Side-chain substitutions in a minibinder against an Amycolatopsis STAS domain

The target was a STAS domain-containing protein from Amycolatopsis.

Target sequence: MSRPTKGTAVVKANGEVDLGTAPRLWDMLSQRLHGSGTTVIVNLSELEFFGATGVRVLERAQLLAEDRHTLLFVFPGECRSARRMLDLCDREALHVL

Starting minibinder sequence: GPLPEKLKGPVARVPSSYSKEDIIELAKTIAKFLGINVRLEREDGKYYAYARKLSDKKYLLTLYDKNGKILEKEEFEVN

Co-folded model of the target and the binder:
């Protein structure tokens, strides 16, 4: 049994998410996604850049969330690169705010 | 969804295992953390939650059924 509001964590990314920094984003998300019933919001709104490697991290994180019965939301806000990358991916694969 | 067109926008979907109350709480929580309008739809289409920003500190939560009928309506405040 899981409760989507049992706990909520916000992972706020800053700087850039590219090939070199994507592993850090993965570490931050995976640490939060192991709690059953936890909701995680990844806030990309203040990023300077979000590339394709970031999308792969989010897709991997989504699969982990499904396995752990947690819920992952992605918030691009006004970060244009994040909005563009998320518009190019399957919107049903990620819960985009 | 069944909402009037002017209320339509990006909608995040949540699993059908989530209760009506869970979806309401989730919409309110996201609005409180992000300060944005929040639209959630349960994957089976039975519930649609809209947390609409009224001011910097006040929101209106409306829950709709699959046909767009208002099931619940609640003002709530954030920080």
């Amino acid at each position: 049994m899981s409760r989507p509001t049992k706990g909520t964590a916000v992972v706020k990314a800053n700087g850039e998410v590219d090939l070199g920094t994507a592993p850090r984003l993965w570490d931050m998300l995976s640490q939060r996604l192991h709690g059953s019933g936890t909701t995680v919001i990844v806030n990309l709104s203040e990023l300077e850049f979000f590339g394709a490697t970031g999308v792969r991290v989010l897709e991997r994180a989504q699969l982990l969330a499904e396995d752990r019965h947690t819920l992952l939301f992605v918030f691009p806000g006004e970060c244009r690169s994040a909005r563009r990358m998320l518009d190019l991916c399957d919107r049903e694969a990620l819960h985009v705010l | 969804g069944p909402l009037p067109e002017k209320l339509k926008g990006p909608v995040a979907r949540v699993p059908s295992s989530y209760s009506k109350e869970d979806i309401i709480e989730l919409a309110k929580t996201i609005a409180k953390f992000l300060g944005i309008n929040v639209r959630l739809e349960r994957e089976d289409g039975k519930y649609y939650a809209y947390a609409r920003k009224l001011s910097d500190k006040k929101y209106l939560l409306t829950l709709y059924d699959k046909n767009g009928k208002i099931l619940e309506k609640e003002e709530f405040e954030v920080n």

All structures and effects on binding described here were computed, so they are plausible estimates and not measurements.

Asp22→Met + Leu34→Asn was predicted to be far worse than the starting binder, which served as the first parent. The model could not place this design on the target with confidence. In the parent, both positions lay in the first helix, where Asp22 touched target Pro4 and Leu34 rested on the target's strand residues Ile41 and Phe75. A polar amide probably suited that nonpolar patch poorly, although its effect could not be separated from that of the methionine.

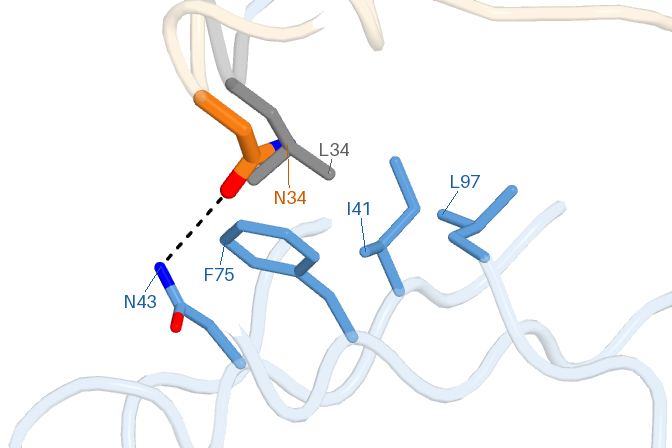
Binder Leu34→Asn is shown with the old side chain in gray, the new one in orange, and target Ile41, Asn43, Phe75 and Leu97 in blue. The close-ups each come from a single predicted structure, whose polar contacts are dashed; the discussion ignores those that don't recur across predictions.

Glu25→Ser + Phe33→Thr seemed binding-neutral in the prediction, and the parent was kept. On the binder helix, Ser25 gave up the contact that glutamate had made with target Thr5. Thr33 only grazed target Val10 and Ile41, whereas phenylalanine had lain against Thr8 and Val10. Apparently neither the long acidic side chain nor the aromatic ring was essential.

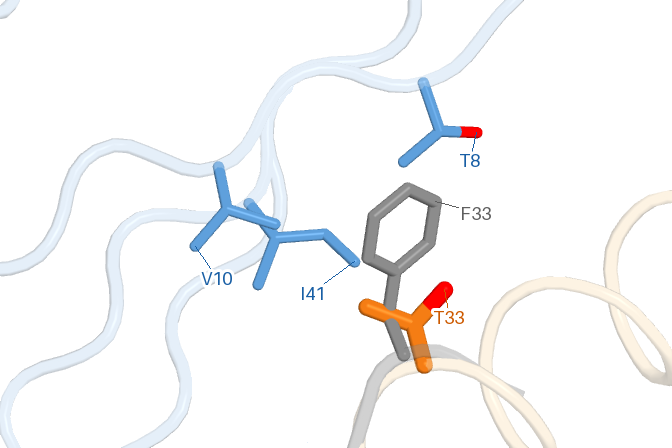
Binder Phe33→Thr is shown beside target Thr8, Val10 and Ile41.

Predicted binding after Val14→Ile + Glu25→Asp + Thr29→Ser improved, and this design became the parent. In a binder loop, the larger Ile14 kept valine's contact with target Phe73 and also reached Leu71. In the helix, Ser29 formed a hydrogen bond to target Thr8 where threonine had simply packed, while Asp25 let go of target Thr5. Binder Pro10, Tyr18 and Leu26 gained contacts with target Leu97, Arg3 and Leu71, respectively. Fuller packing and the hydrogen bond may both have contributed.

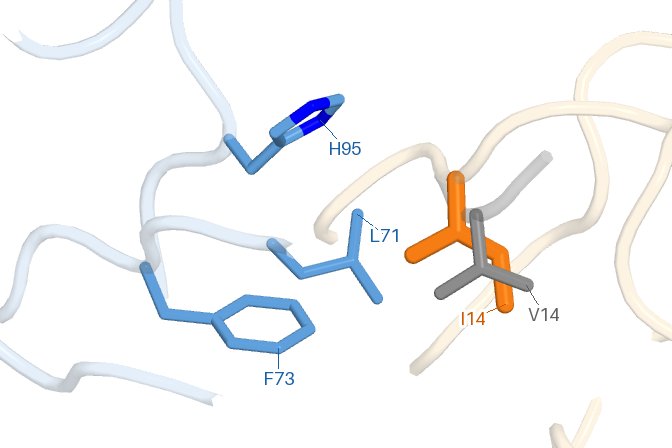
Binder Val14→Ile is shown with target Leu71, Phe73 and His95.

The prediction placed Leu3→Tyr + Tyr18→Leu + Phe33→Val above the parent, and all three substitutions were carried forward. Binder loop position 3 had no persistent contact with the target in either form. Leu18, also in a loop, only brushed target Pro4 and Leu71, where tyrosine had leaned on Arg3 and Leu71. Val33 met target Thr8 and Val10 just as phenylalanine had, so a small nonpolar group seemed sufficient there. The contacts did not explain the gain.

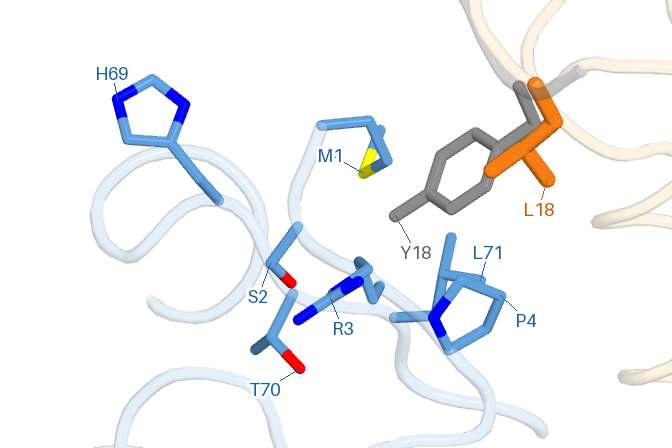
Binder Tyr18→Leu is shown near target Arg3, Pro4, Thr70 and Leu71.

The computed outcome of Leu18→Tyr + Asp22→Glu + Ser29→Val was a less stable complex. The restored Tyr18 settled against target Leu71, and Glu22 formed a hydrogen bond to the backbone of target Arg3, where aspartate had made no lasting contact. Val29 still touched target Thr8 but had no hydroxyl to bond with it. Binder Leu26, Ile30 and Val33 also lost contacts with target Phe73, Ile41 and Thr8, respectively. A new bond near the target's N-terminus seemingly did not make up for a poorer fit along its strands.

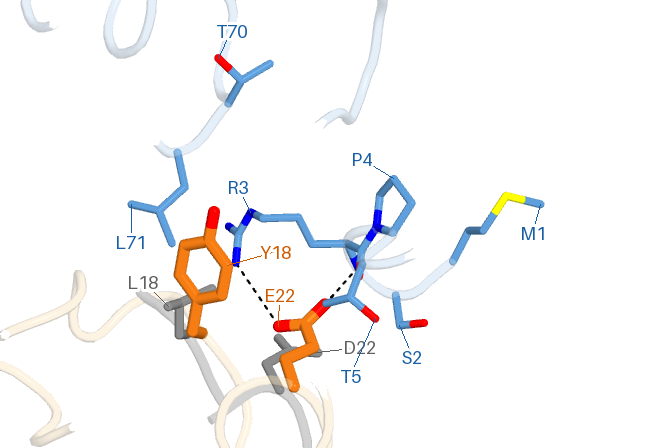
Binder Asp22→Glu and Leu18→Tyr are shown with target Arg3, Pro4 and Leu71.

The complex bearing Val11→Trp + Ala12→Phe + Ile30→Trp was expected to be much looser than the parent's, and no reliable binding arrangement emerged. In the parent, Val11 skimmed target Val96, Ala12 sat against Phe73, and Ile30 fitted among Ile41, Phe73 and Leu97. Three large aromatic groups probably overfilled the available space. A hydrophobic side chain has to match a nonpolar surface in shape as well as in chemistry.

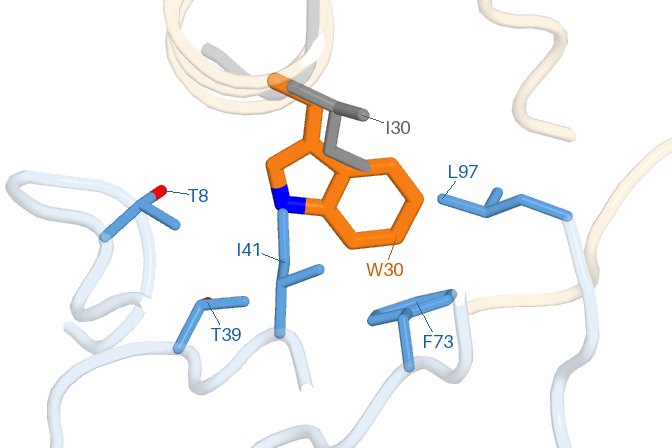
Binder Ile30→Trp is shown among target Ile41, Phe73 and Leu97.

For Leu26→Pro + Lys28→Ile, the predicted verdict was far worse. Binder Pro26 retained target Leu71 and Phe73 but lost Thr39, and binder Val33 came away from target Thr8. There were several new contacts, including one from Ile28 to target Arg3 that lysine had not made. Proline lacks the amide hydrogen needed for helical hydrogen bonding, so strain in the first helix may have outweighed these additions.

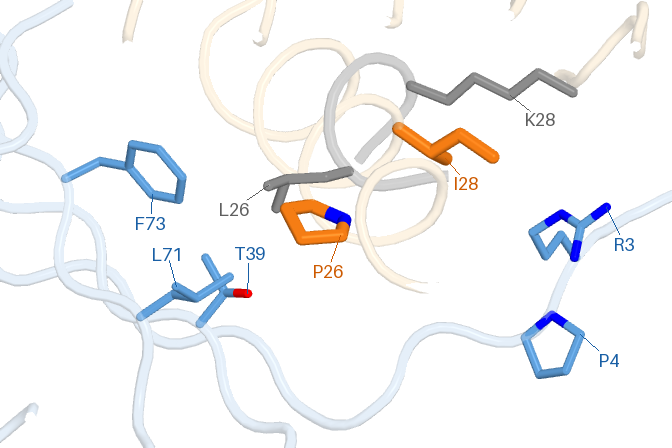
Binder Leu26→Pro and Lys28→Ile are shown with target Arg3, Thr39, Leu71 and Phe73.

Asp25→Glu + Leu26→Val + Ile36→Gly seemed to hurt predicted binding badly. Binder position 25 held no stable contact before or after. The shorter Val26 kept target Leu71 and Phe73 but no longer reached Thr39, and glycine at loop position 36 removed the side chain that had covered target Phe75. Although binder Leu18 gained a firmer contact with target Leu71, the loss of packing at two sites was a likely cause of the decline.

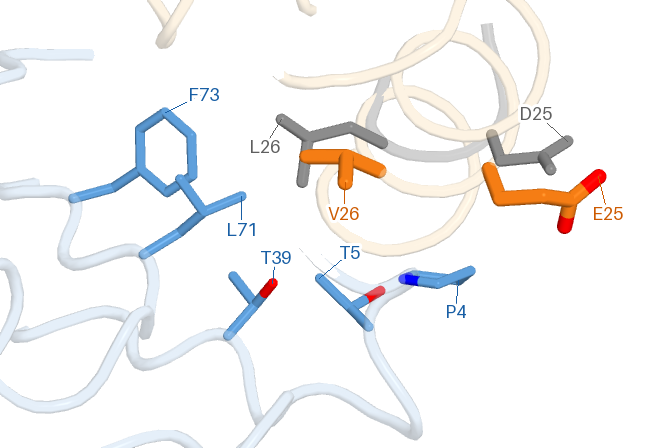
Binder Leu26→Val and Asp25→Glu are shown with target Thr5, Thr39, Leu71 and Phe73.

Modelled binding after Ile14→Gln + Leu26→Ile + Ser29→Gln deteriorated. Gln14 still met target Phe73, but brought a polar group to an aromatic surface. Ile26 missed target Thr39, suggesting that leucine's shape mattered as well as its size, and Gln29 replaced the hydrogen bond to target Thr8 with a glancing contact. Binder Ala12 gained target His95, while binder Val33 lost target Val10. Any of the three substitutions could have contributed.

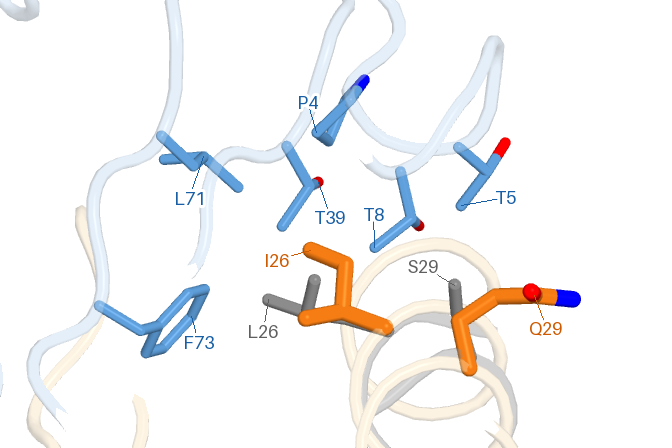
Binder Leu26→Ile and Ser29→Gln are shown with target Thr8, Thr39, Leu71 and Phe73.

The calculation put Val11→Asp + Arg13→Val + Glu43→Leu far below the parent. Among these loop residues, Asp11 lay against target Leu97 instead of skimming Val96, and Leu43 lost glutamate's faint contact with target His95. Val13 preserved the hydrogen bond to His95, which came from the binder's backbone. Binder Ala12 gained His95 too, but Pro10 lost target Leu97 and Val33 lost target Thr8 and Val10. A carboxylate against a leucine, together with the lost packing, offered a plausible explanation.

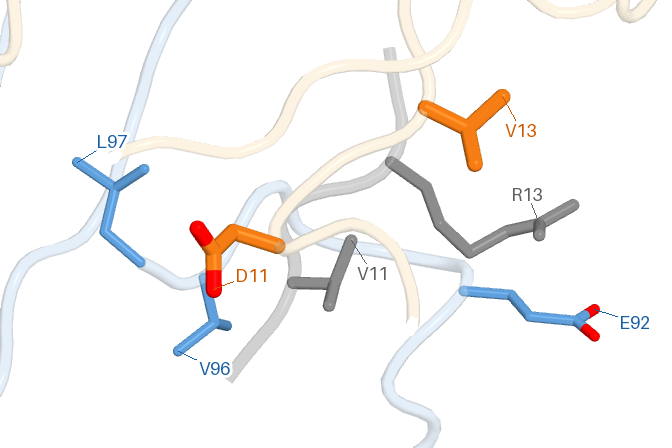
Binder Arg13→Val and Val11→Asp are shown with target Glu92, Val96 and Leu97.

Ser29→Arg + Val33→Ala left the computed stability of the complex about unchanged, so neither substitution was kept. Arg29 exchanged serine's hydrogen bond to target Thr8 for bonds to the backbone of target Thr5, Lys6 and Gly7. Ala33 only just reached target Val10 and Ile41, where valine had packed against Thr8 and Val10. The new polar contacts may have offset the thinner packing, or both changes may have mattered little.

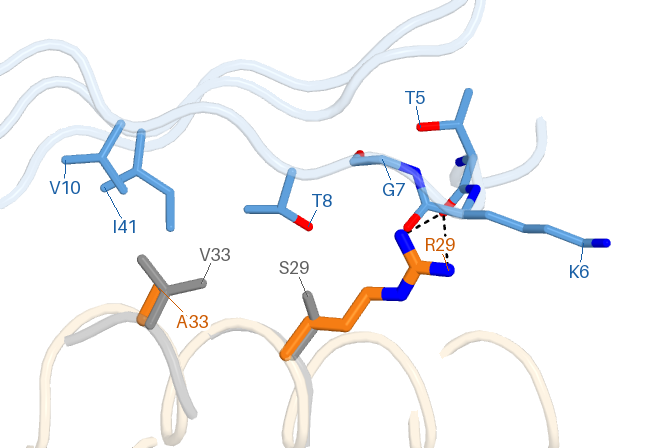
Binder Ser29→Arg and Val33→Ala are shown with target Thr5, Lys6, Gly7, Thr8 and Val10.

With Ile14→Val + Ser29→Thr + Ile30→Tyr, the complex was predicted to be far looser, and the binder's placement became uncertain. Val14 and Thr29 had both been accommodated in the starting binder, against target Phe73 and Thr8. Suspicion therefore fell mainly on Tyr30, which brought a large ring and a hydroxyl to the site formed by target Ile41, Phe73 and Leu97. This agreed with the Trp30 design, although neither aromatic substitution was tested alone.

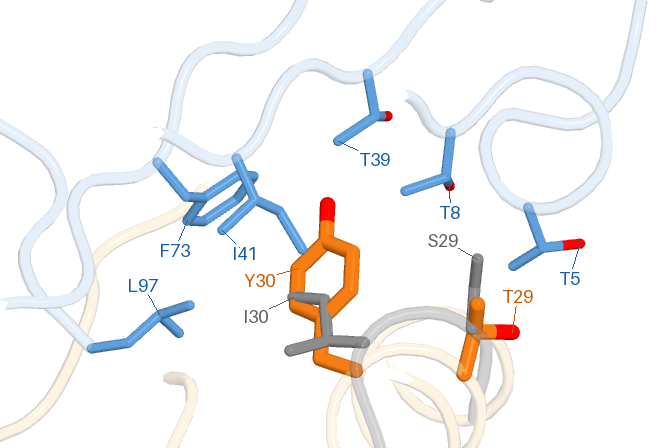
Binder Ile30→Tyr and Ser29→Thr are shown with target Thr8, Ile41, Phe73 and Leu97.

The predicted call on Arg13→Tyr + Val33→Trp + Leu34→Val was much worse. Tyr13 kept the backbone hydrogen bond to target His95, and Trp33 added target Ile41 to valine's contacts with Thr8 and Val10. However, both the shortened Val34 and binder Ile30 lost Ile41, leaving Val34 with only target Phe75. The tryptophan may have displaced neighbours that fitted better, though the shorter residue at 34 or the missing arginine could also have been responsible.

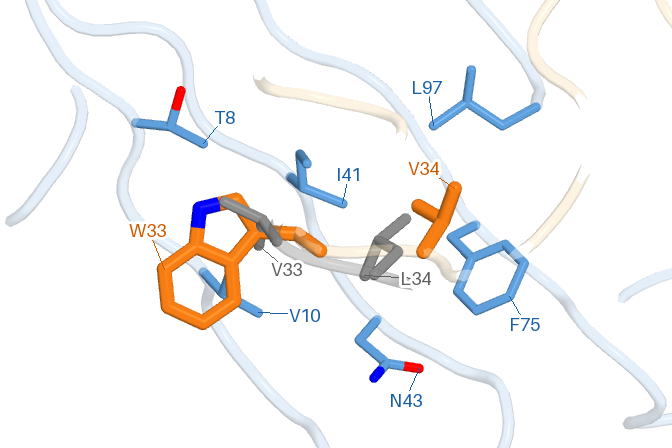
Binder Val33→Trp and Leu34→Val are shown with target Thr8, Val10, Ile41 and Phe75.

In the model, Arg13→Glu + Leu18→Phe + Val33→Glu appeared to weaken binding greatly. The backbone bond from binder position 13 to target His95 survived again, Phe18 lay against target Thr70 and Leu71, and binder Ile14 also reached Leu71. Glu33 lost target Thr8 and put a charged side chain against nonpolar Val10, where shedding water would be costly. Reversing the charge at position 13 may have added to the penalty.

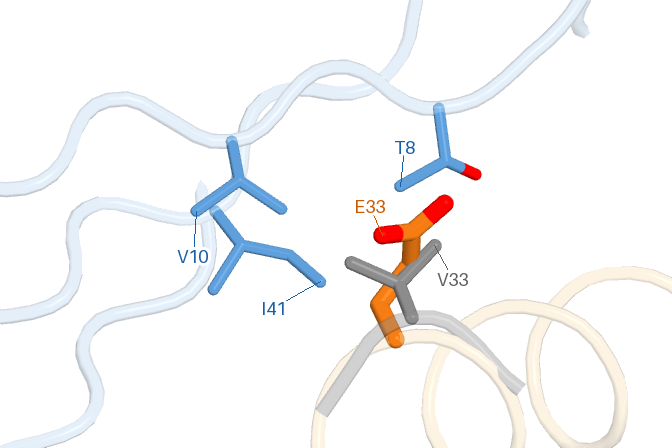
Binder Val33→Glu is shown beside target Thr8, Val10 and Ile41.

Expected binding after Ala12→Ser + Leu26→Arg + Ile36→Val declined. Ser12 kept target Phe73 and added a hydrogen bond to the backbone of Val96, while Val36 still covered target Phe75. Arg26 formed a hydrogen bond to target Thr39 and kept Leu71, but gave up Phe73. Binder Pro10 also lost target Leu97. The added hydrogen bonds apparently did not repay the loss of nonpolar packing.

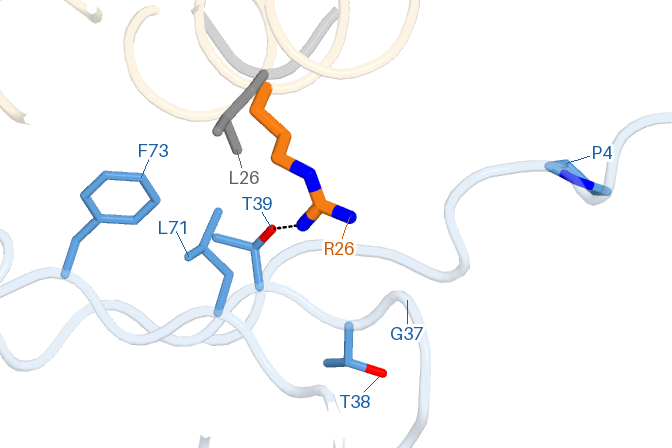
Binder Leu26→Arg is shown with target Thr39, Leu71 and Phe73.

Ala12→Pro + Glu43→Arg ranked above the parent in the prediction, and this design became the new parent. Where alanine had met only target Phe73, Pro12 also reached His95 and Val96, and its ring may have stiffened the binder loop. Arg43 replaced a marginal contact with target His95 by a salt bridge to Glu92, which binder Arg13 now paired with as well. Binder Pro10 lost target Leu97 and Val33 lost target Val10, but broader loop packing and complementary charge plausibly outweighed those losses.

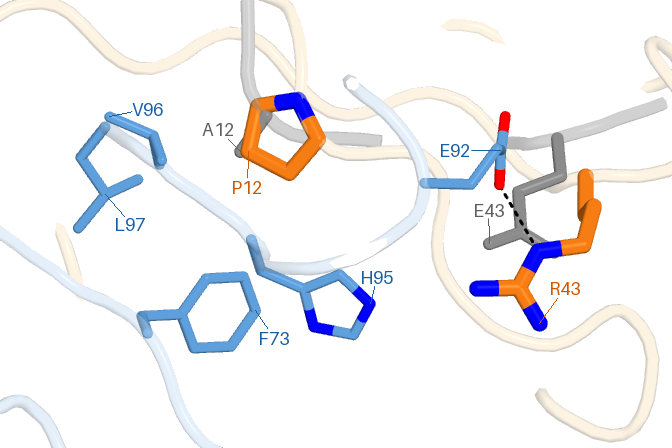
Binder Ala12→Pro and Glu43→Arg are shown with target Phe73, Glu92, His95 and Val96.

The modelled effect of Asp22→Phe + Leu26→Tyr was to destabilize the complex. Phe22 spread over target Ser2, Arg3 and Pro4, where aspartate had merely grazed Thr5. Tyr26 kept target Leu71 but traded Thr39 and Phe73 for Pro4 and Thr5. Binder Ile14 gained target His95, but Arg13 lost its backbone bond to that residue and Pro12 lost target Phe73. Once more, contacts near the target's N-terminus seemed a poor exchange for those on its strands.

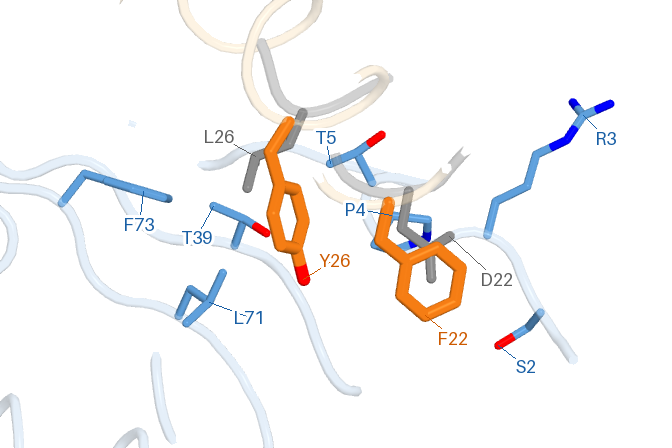
Binder Leu26→Tyr and Asp22→Phe are shown with target Arg3, Pro4, Thr5, Thr39, Leu71 and Phe73.

The complex carrying Pro12→Val + Leu26→His + Leu40→Phe was predicted to be far looser than the parent's. Val12 touched target Leu97 in place of Val96. His26 kept all of leucine's partners and added a hydrogen bond to target Thr39. Phe40, on the binder's first strand, met target Phe73 as leucine had, while binder Ile14 lost that contact and several others appeared elsewhere. The contacts hardly accounted for so large a drop, though burial of a polar histidine or crowding around Phe73 was possible.

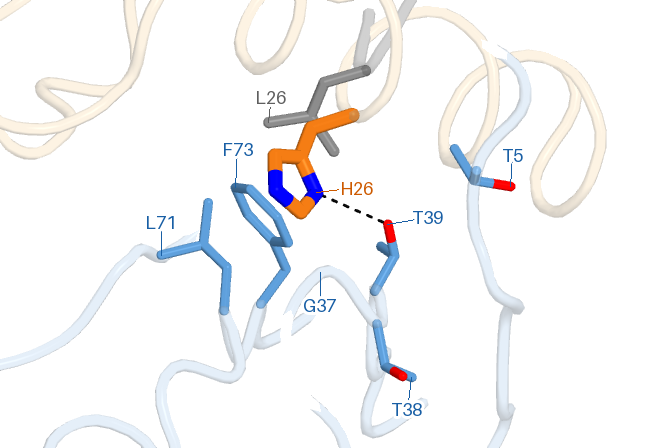
Binder Leu26→His is shown with target Thr39, Leu71 and Phe73.

The best design overall was the one that introduced Ala12→Pro + Glu43→Arg, having inherited Val14→Ile + Glu25→Asp + Thr29→Ser and Leu3→Tyr + Tyr18→Leu + Phe33→Val. It was predicted to bind far better than the starting binder, and its interface was modelled with confidence.

Final minibinder sequence: GPYPEKLKGPVPRIPSSLSKEDIIDLAKSIAKVLGINVRLERRDGKYYAYARKLSDKKYLLTLYDKNGKILEKEEFEVN

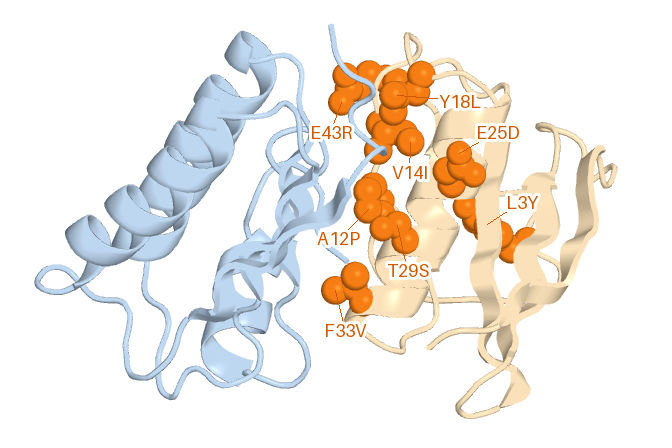
The whole final complex is shown with the target in pale blue, the binder in pale orange, and the side chains that differ from the start as orange spheres.

Taken together, the predictions favored medium-sized aliphatic side chains over the target's strands. Binder Leu26 covered target Thr39, Leu71 and Phe73, and every design that replaced it fared worse, though always with other substitutions present. Binder Ile30 fitted among target Ile41, Phe73 and Leu97, binder Leu34 and Ile36 covered target Phe75, and binder Pro12, Ile14 and Leu40 gathered around target Phe73. Around this core, the favored designs had a serine at 29 bonding to target Thr8, a compact uncharged residue at 33, a backbone hydrogen bond from position 13 to target His95, and arginines at 13 and 43 facing target Glu92. In the final model, binder Glu41 also paired with target Arg91.

The predictions disfavored designs with aromatic rings at binder position 30, tryptophan or glutamate at 33, shortened side chains at 34 or 36, or proline within the first helix. They also suggested avoiding any extra hydrogen bond or contact with the target's N-terminus that came at the expense of the nonpolar fit around target Phe73.